The target is a HicA family addiction module toxin from Actinomycetes, possibly just one domain of it.

Target sequence: MKPMSYRDLARRLRRAGCSIIRSSGRHEVWECPCGKHHAPVPNHGRGSVVAAGTVRSIITQLSCLPPGVVQ

Starting antibody Fv, numbered sequentially along each chain: VH: EVQLQQSGAELVKPGASVKLSCTASGFDVKYTHIHWVKQRPEKGLEWIGRIFPGLGFIKYDPKFQDKATITADTSSNTAYLQLSSLTSEDTAVYYCAGRYDSRLPYWGQGTTLTVSS VL: DIQMTQSPASLSASVGETVTITCRASGNIYNSLAWYQQKQGKSPQLLVYNAKNLADGVPSRFSGSGSGTQYSLKINSLQPEDFGSYYCQHLGDGTVTFGGGTKLEIK

Co-folded model of the target and the binder:
Amino acid sequence: MKPMSYRDLARRLRRAGCSIIRSSGRHEVWECPCGKHHAPVPNHGRGSVVAAGTVRSIITQLSCLPPGVVQ
Amino acid sequence: EVQLQQSGAELVKPGASVKLSCTASGFDVKYTHIHWVKQRPEKGLEWIGRIFPGLGFIKYDPKFQDKATITADTSSNTAYLQLSSLTSEDTAVYYCAGRYDSRLPYWGQGTTLTVSS
Amino acid sequence: DIQMTQSPASLSASVGETVTITCRASGNIYNSLAWYQQKQGKSPQLLVYNAKNLADGVPSRFSGSGSGTQYSLKINSLQPEDFGSYYCQHLGDGTVTFGGGTKLEIK
Repeated sequence: MKPMSYRDLARRLRRAGCSIIRSSGRHEVWECPCGKHHAPVPNHGRGSVVAAGTVRSIITQLSCLPPGVVQ
Repeated sequence: EVQLQQSGAELVKPGASVKLSCTASGFDVKYTHIHWVKQRPEKGLEWIGRIFPGLGFIKYDPKFQDKATITADTSSNTAYLQLSSLTSEDTAVYYCAGRYDSRLPYWGQGTTLTVSS
Repeated sequence: DIQMTQSPASLSASVGETVTITCRASGNIYNSLAWYQQKQGKSPQLLVYNAKNLADGVPSRFSGSGSGTQYSLKINSLQPEDFGSYYCQHLGDGTVTFGGGTKLEIK
């Protein structure tokens, strides 16, 4: 799993059917397309880097996503 | 310009089925959620369900699980709502709406369905 | 599941008045709430999202507020074009729930 910009992560999550359901400051909560899974996603600006471990954690929490759909 | 264009008014008999359409322009439905909403004159807005066409995720309000079937055709950029076993309770205006996140900024013009003998 | 209770069901007001419409959730919805306006015979239009953010093109006389379970839409200095119906909406667990609506009529 590689780090990626917030912009790239958000684009991939939206194309996978995920939605931002709430946001506060520098953090958002994203919901998977099935509606049952949620993950916090840091947003420190569109170009900010989301670390590889954080990207992996987000994908793991959004567990209804097909393998590789975010990668 | 983003638009959702819905099919025309329908007059149908009880017991029949009907399929309503919603065609998007200005965006690709493949990567969006398209929602269906019912409105009867004496009742407010009722959410029926949504589809994410690109991955085939569909969710219904349990109240509509046995009444409605939501489908989409990404090649025509169109979502559909099929209603079965029609009764007078299905007489309403039906809206499609989108796109993503926790809000619906785009709405179709609505399709009036009248179920009458 | 979250239930949305909207009040009042109807409201009469004059042009120039300030009105407030409320929406109560059965549990914390963490500002995941939108407001819509629907004029007679037309589709709903988004006014506010994330409880407080005005949608593009919405006049600043509209404002959203609230947190937790209690949310409000305020319309300052009502204009003739503001009369119609208003709905709150929450999305959670993949489902959408609308409030029962408020009909705003000219006095």

All structures and outcomes here are computed predictions, and none has been checked by experiment.

Round 1. Heavy Ser102, in CDR-H3, makes a backbone-to-backbone hydrogen bond with the target's Ile20. Would S102L be expected to raise or lower binding?

Result: Raise it, the model predicts. Leucine keeps the backbone bond and settles against the target's Ile20, Ile21 and Arg22, while heavy Asp101 also gains contact with Ile20. Covering more of this strand's nonpolar surface probably helps. This design becomes the parent, the one the next replacements build on.

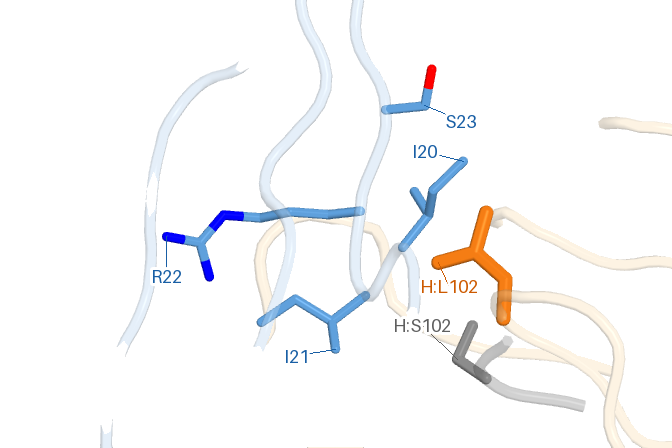
Heavy S102L beside the target's Ile20, Ile21 and Arg22, with the old side chain gray, the new one orange and target residues blue. Only one of the repeated predictions is pictured each time, with dashes for its possible hydrogen bonds; the text counts only contacts that most of the models share.

Round 2. Heavy Tyr31, in CDR-H1, lies against the target's Arg15 and hydrogen bonds to it. Heavy Phe57, in CDR-H2, rests on the target's Pro33 and Cys34. Do Y31R and F57V together make a better, worse or equivalent binder?

Result: A much worse binder, by prediction, so the parent stays. Heavy Arg31 loses the hydrogen bond and brings a positive charge close to the target's Arg15, and valine reaches only Pro33. Repulsion and lost packing could both contribute, and a new bond from light Asn50 to the target's Ser23 does not compensate.

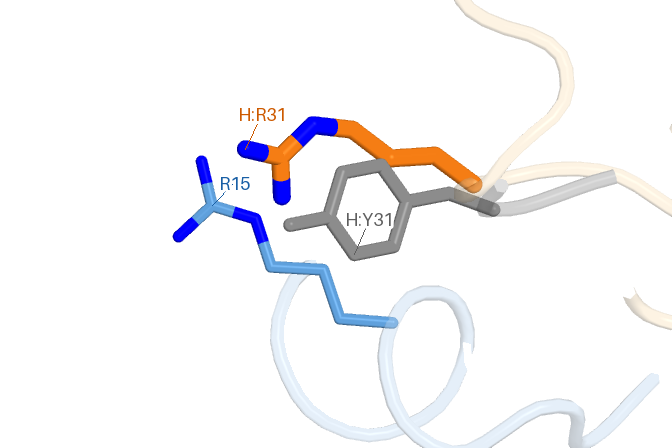
Heavy Y31R with the target's Arg15.

Round 3. Heavy Arg99, in CDR-H3, only grazes the target's Ser19. Light Asp93, in CDR-L3, bonds through its backbone to the target's Glu31, which puts two negative charges close together. What do heavy R99Q and light D93G do to the interaction?

Result: They tighten it in the model, and both carry forward. Glutamine hydrogen bonds to Ser19, while glycine keeps the backbone bond to Glu31 without the offending charge. Heavy Tyr100 also gains a hydrogen bond to the target's Arg14, and heavy His33 closes onto its Gly17. Either replacement could account for the gain.

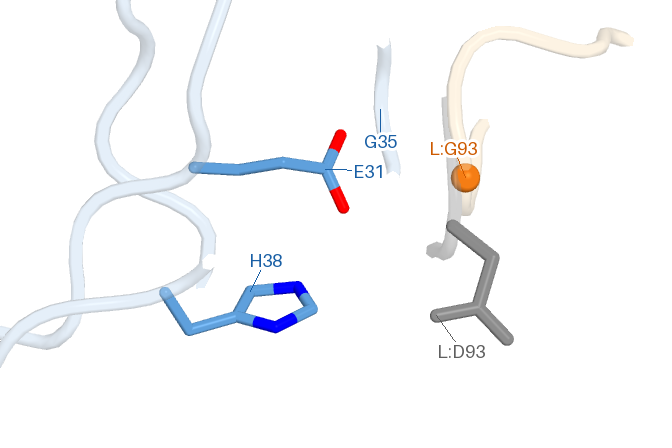
Light D93G with the target's Glu31, Gly35 and His38.

Round 4. Heavy Phe52, in CDR-H2, covers the target's Ala16 and Gly17. Relative to the parent, would F52L be expected to raise or lower binding?

Result: Lower it sharply, by prediction, and the replacement is dropped. Leucine touches only Gly17, and heavy Phe57 loses the target's Cys34. Alanine and glycine leave the backbone exposed, and a flat ring probably fits that surface better than a branched side chain.

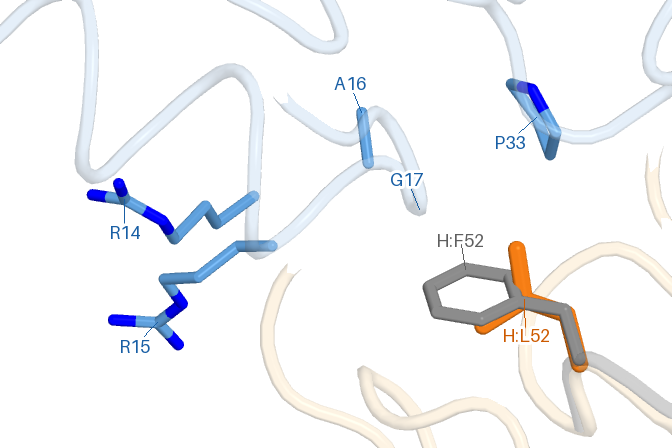
Heavy F52L near the target's Ala16, Gly17 and Pro33.

Round 5. Heavy Arg50, in CDR-H2, hydrogen bonds to the backbone of the target's Pro33, and heavy Gln99 to the target's Ser19. With R50M and Q99L, is the binder better, worse or equivalent?

Result: Far worse in the prediction, and the parent stands. The model cannot place this antibody with confidence, so there are no reliable new contacts to read. Neither nonpolar side chain can supply the old hydrogen bond, a plausible cause, but the two losses cannot be separated.

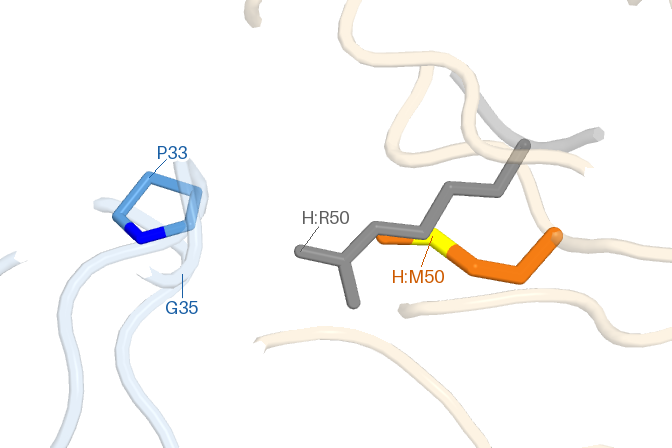
Heavy R50M with the target's Pro33 and Gly35.

Round 6. In the parent, heavy Phe57 contacts the target's Pro33, Cys34 and Cys64, and light Gly93 bonds through its backbone to the target's Glu31. How do heavy F57Y and light G93F affect the interaction?

Result: They are predicted to loosen it, and neither is kept. Tyrosine preserves the packing and adds a hydrogen bond to the Cys64 backbone. Light Phe93 keeps its bond and reaches the target's His38, and light Gly94 gains a backbone bond to Glu31. These added contacts do not explain the decline.

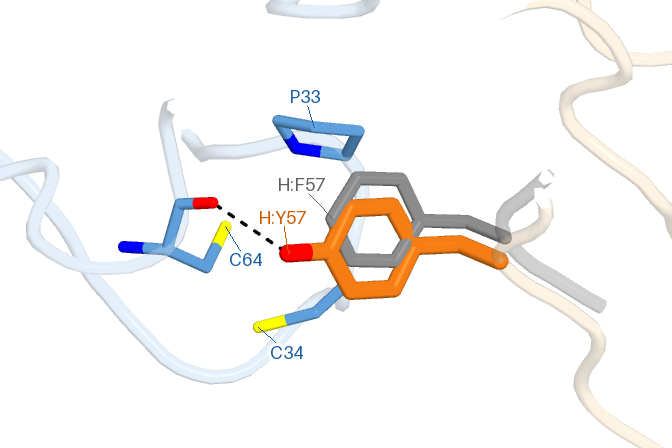
Heavy F57Y with the target's Pro33, Cys34 and Cys64.

Round 7. Heavy Phe57 still spans the target's Pro33, Cys34 and Cys64, while light Tyr30, in CDR-L1, leans on the target's Arg22. Would heavy F57I with light Y30D be expected to raise or lower binding?

Result: Neither; predicted binding stays about level, and the parent is retained. Isoleucine gives up Cys64, but aspartate forms a salt bridge with Arg22, and heavy Lys59 bonds to the target's Cys34 backbone. Gains and losses may cancel, or both positions may simply be tolerant.

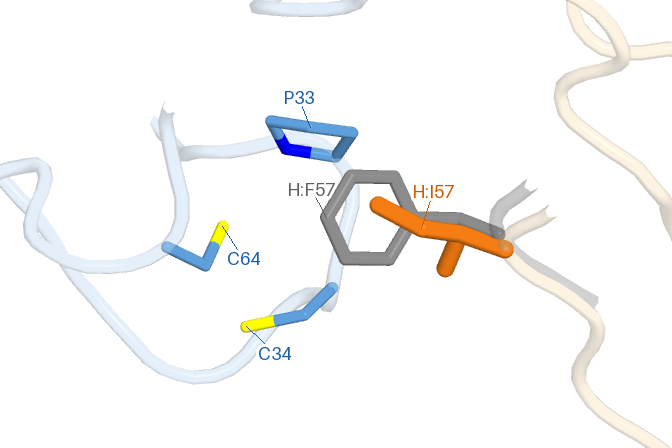
Heavy F57I with the target's Pro33, Cys34 and Cys64.

Round 8. Heavy Gly54, in CDR-H2, has no consistent contact with the target, and heavy Leu102 now rests against the target's Ile21. Do G54R and L102S give a better, worse or equivalent binder?

Result: A better predicted binder, and the new parent. Arginine hydrogen bonds to the backbone of the target's Arg15, and the restored serine pairs backbones with its Ile20. Heavy Leu55 picks up the target's Val69, light Ser32 bonds to its Ile21 backbone, and light Gly94 to its Glu31. Since leucine beat serine in round 1, heavy Arg54 is the more tempting explanation, but it is never tested alone.

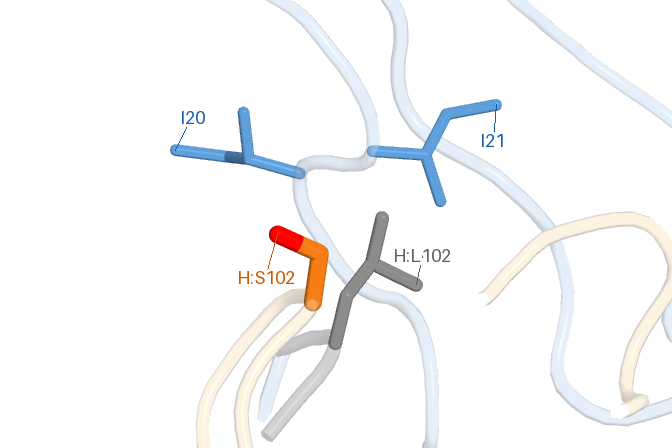
Heavy L102S with the target's Ile20 and Ile21.

Round 9. Light Thr95, in CDR-L3, makes no lasting contact with the target. What does T95I do to the interaction?

Result: Nothing notable; the predicted interaction holds, and the parent keeps its threonine. Isoleucine does not engage the target either, so its extra nonpolar surface presumably has nothing to bury itself against.

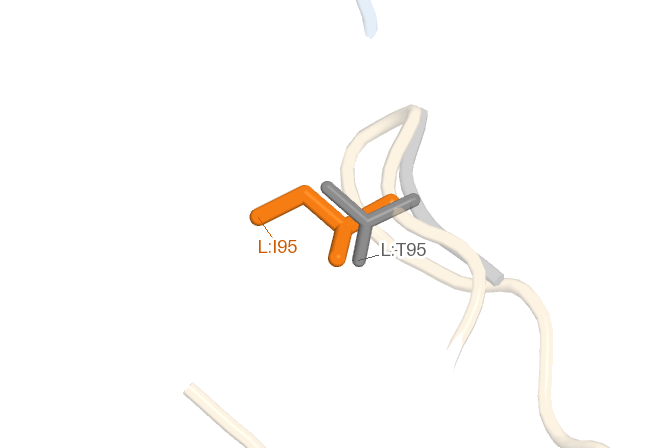
Light T95I, with no target residue near enough to draw.

Round 10. Heavy Phe52 lies over the target's Ala16 and Gly17. Is F52S predicted to raise or lower binding relative to the parent?

Result: Lower it, according to the model, so phenylalanine stays. Serine loses both contacts and merely brushes the target's Pro33, while heavy Leu55 comes away from its Val69. As with leucine at position 52, a neighbor loses packing too, suggesting that the ring helps seat the whole loop.

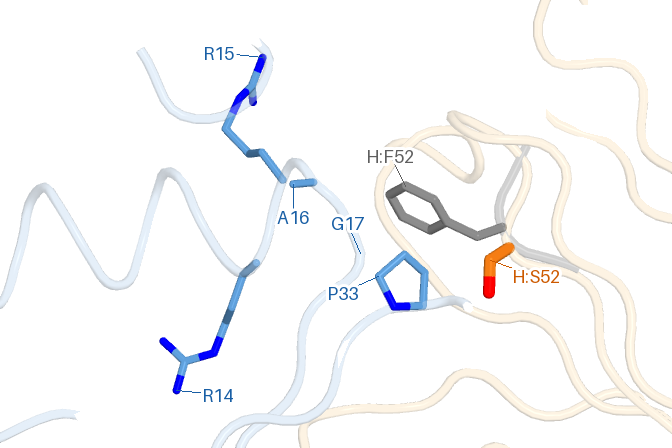
Heavy F52S near the target's Ala16, Gly17 and Pro33.

Round 11. Heavy Tyr31 both packs against and hydrogen bonds to the target's Arg15. Light Gly92, in CDR-L3, hardly reaches the target's Glu31. Is the binder better, worse or equivalent with heavy Y31T and light G92R?

Result: Equivalent in the prediction, leaving the parent in place. Threonine still touches Arg15 without the hydrogen bond, and heavy Leu55 loses the target's Val69. Light Arg92 forms no salt bridge with Glu31. The tyrosine's bond looks dispensable, which hints that charge was part of the trouble in round 2.

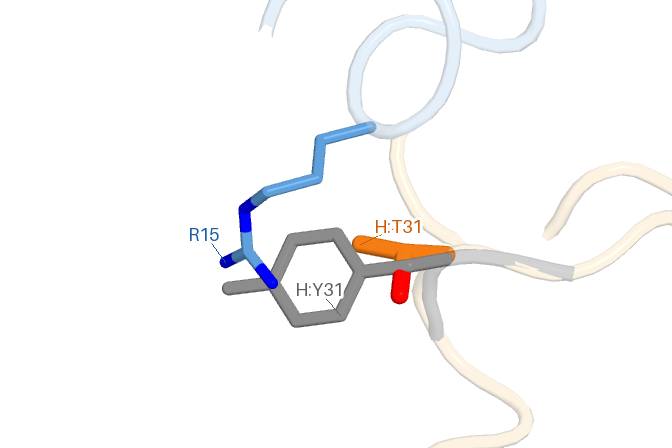
Heavy Y31T with the target's Arg15.

Round 12. Light Tyr30 sits against the target's Arg22, and light Gly92 just skims its Glu31. What happens to the interaction with Y30I and G92N?

Result: Little, according to the model, and the parent is unchanged. Isoleucine takes over the Arg22 contact, and heavy Ser102 gains one with the target's Ile21. Asparagine has only glancing contact with the target's Ile21, Arg22, Glu31 and His38. Packing on Arg22 apparently does not require a ring.

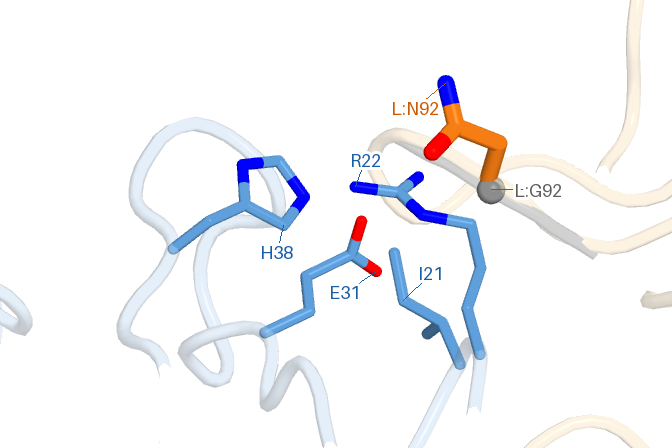
Light G92N among the target's Ile21, Arg22, Glu31 and His38.

Round 13. Heavy Phe52 covers the target's Ala16 and Gly17, and light Tyr30 contacts its Arg22. Would heavy F52K with light Y30H be expected to raise or lower binding?

Result: Lower it greatly, the model predicts, and both are discarded. Histidine holds on to Arg22, but lysine keeps only Gly17, and heavy Leu55 again loses the target's Val69. Losing the phenylalanine is the likelier cause, since both single replacements there also set the design back.

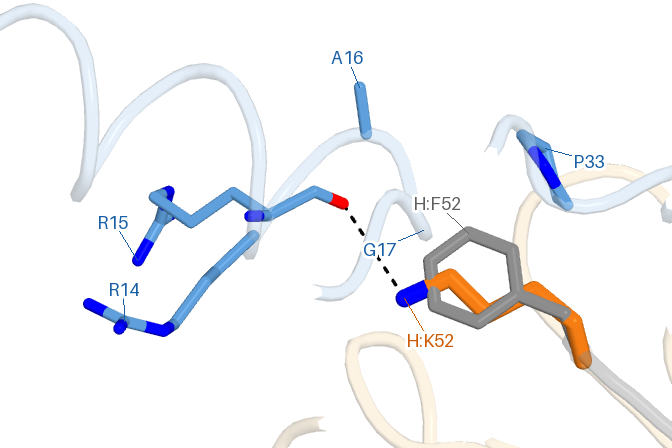
Heavy F52K near the target's Ala16, Gly17 and Pro33.

Round 14. Heavy Asp101, in CDR-H3, forms a salt bridge with the target's Arg14, and both touches its Ile20 and bonds to that residue's backbone. Light Tyr30 rests on the target's Arg22. Do heavy D101W and light Y30D make a better, worse or equivalent binder?

Result: A far worse one, by prediction, so the parent remains. Tryptophan contacts the target's Ala10, Arg14, Ile20 and Trp30 but makes neither polar link. Heavy Tyr100 loses Arg14, and heavy Ser102 loses its bond to Ile20. Light Asp30 touches Arg22, this time without a salt bridge. Y30D was part of a neutral pair in round 7, so the disrupted CDR-H3 network is the main suspect.

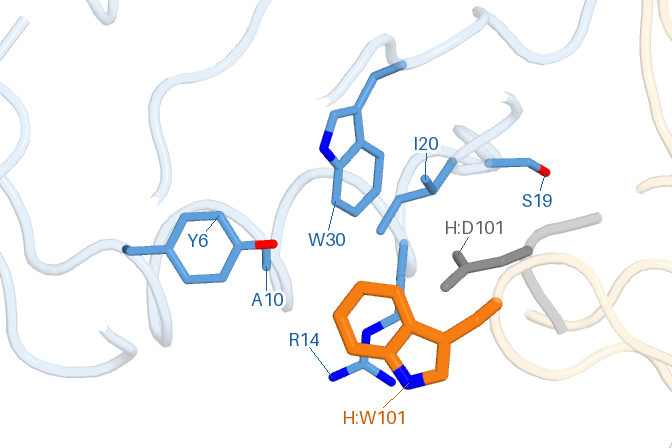
Heavy D101W among the target's Ala10, Arg14, Ile20 and Trp30.

Round 15. Heavy Tyr100, in CDR-H3, lies along the target's Arg14 and hydrogen bonds to it, while light Gly92 scarcely meets its Glu31. What do heavy Y100W and light G92K do to the interaction?

Result: Nothing notable is predicted, and neither is adopted. Tryptophan loses the hydrogen bond but keeps an aromatic face against Arg14, which may be enough. Lysine only grazes the target's Ile21, Glu31 and His38, forming no salt bridge.

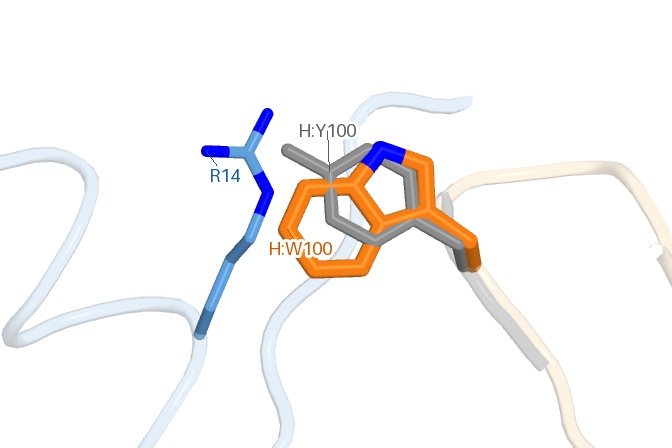
Heavy Y100W with the target's Arg14.

Round 16. Heavy Gln99 bonds to the target's Ser19, and heavy Asp101 engages its Arg14 and Ile20. Would Q99H with D101K be expected to raise or lower binding?

Result: Lower it substantially, by prediction, and the parent is kept. Histidine preserves the Ser19 bond, but lysine only brushes Ser19 and Ile20 and cannot pair with the positive Arg14. Heavy Tyr100 and Ser102 lose the same contacts as in round 14, suggesting that the aspartate holds its neighbors in position.

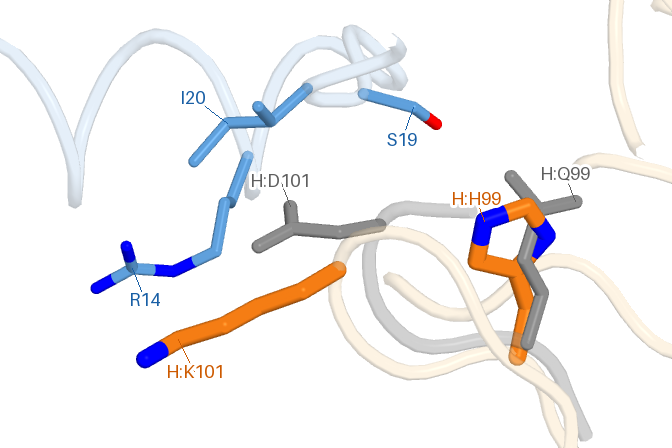
Heavy D101K and Q99H with the target's Arg14, Ser19 and Ile20.

The best design is the one from round 8, carrying heavy G54R, heavy R99Q and light D93G, with heavy position 102 back at serine. It is predicted to bind far better than the start, with a confidently modelled interface.

Final sequence: VH: EVQLQQSGAELVKPGASVKLSCTASGFDVKYTHIHWVKQRPEKGLEWIGRIFPRLGFIKYDPKFQDKATITADTSSNTAYLQLSSLTSEDTAVYYCAGQYDSRLPYWGQGTTLTVSS VL: DIQMTQSPASLSASVGETVTITCRASGNIYNSLAWYQQKQGKSPQLLVYNAKNLADGVPSRFSGSGSGTQYSLKINSLQPEDFGSYYCQHLGGGTVTFGGGTKLEIK

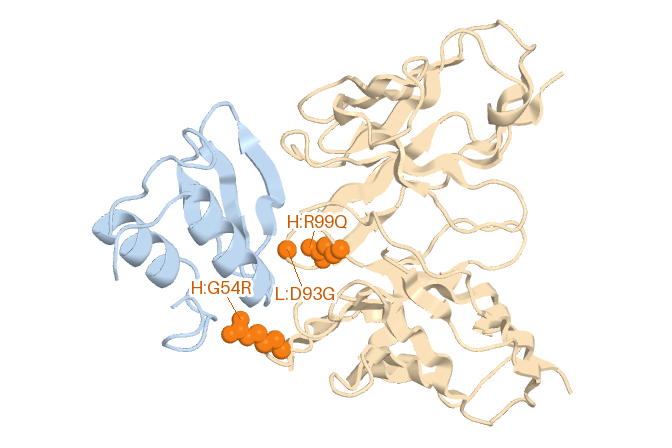
The whole final complex, target pale blue and binder pale orange, with side chains that differ from the start as orange spheres.

So what does this target want? The predictions most clearly favor a flat phenylalanine ring at heavy 52, over the target's Ala16 and Gly17, and aspartate at heavy 101, linking its Arg14 and Ile20. Around these, the favored design has an aromatic residue at heavy 100 against Arg14 and a hydrogen-bonding one at heavy 99 for Ser19. Heavy Arg50 and Arg54 reach the target's backbone at Pro33 and Arg15, and nonpolar packing at heavy 57 covers its Pro33 and Cys34. Light Gly93 meets the target's Glu31 with backbone alone. Most of these supporting preferences come from paired replacements and are less certain.

Light 30, 92 and 95 appear tolerant, and serine and leucine each have a case at heavy 102. The predictions argue against bulk or positive charge at heavy 101, and against making heavy 50 and 99 both nonpolar. More tentatively, they disfavor like charges facing the target's Arg15 from heavy 31 or its Glu31 from light 93.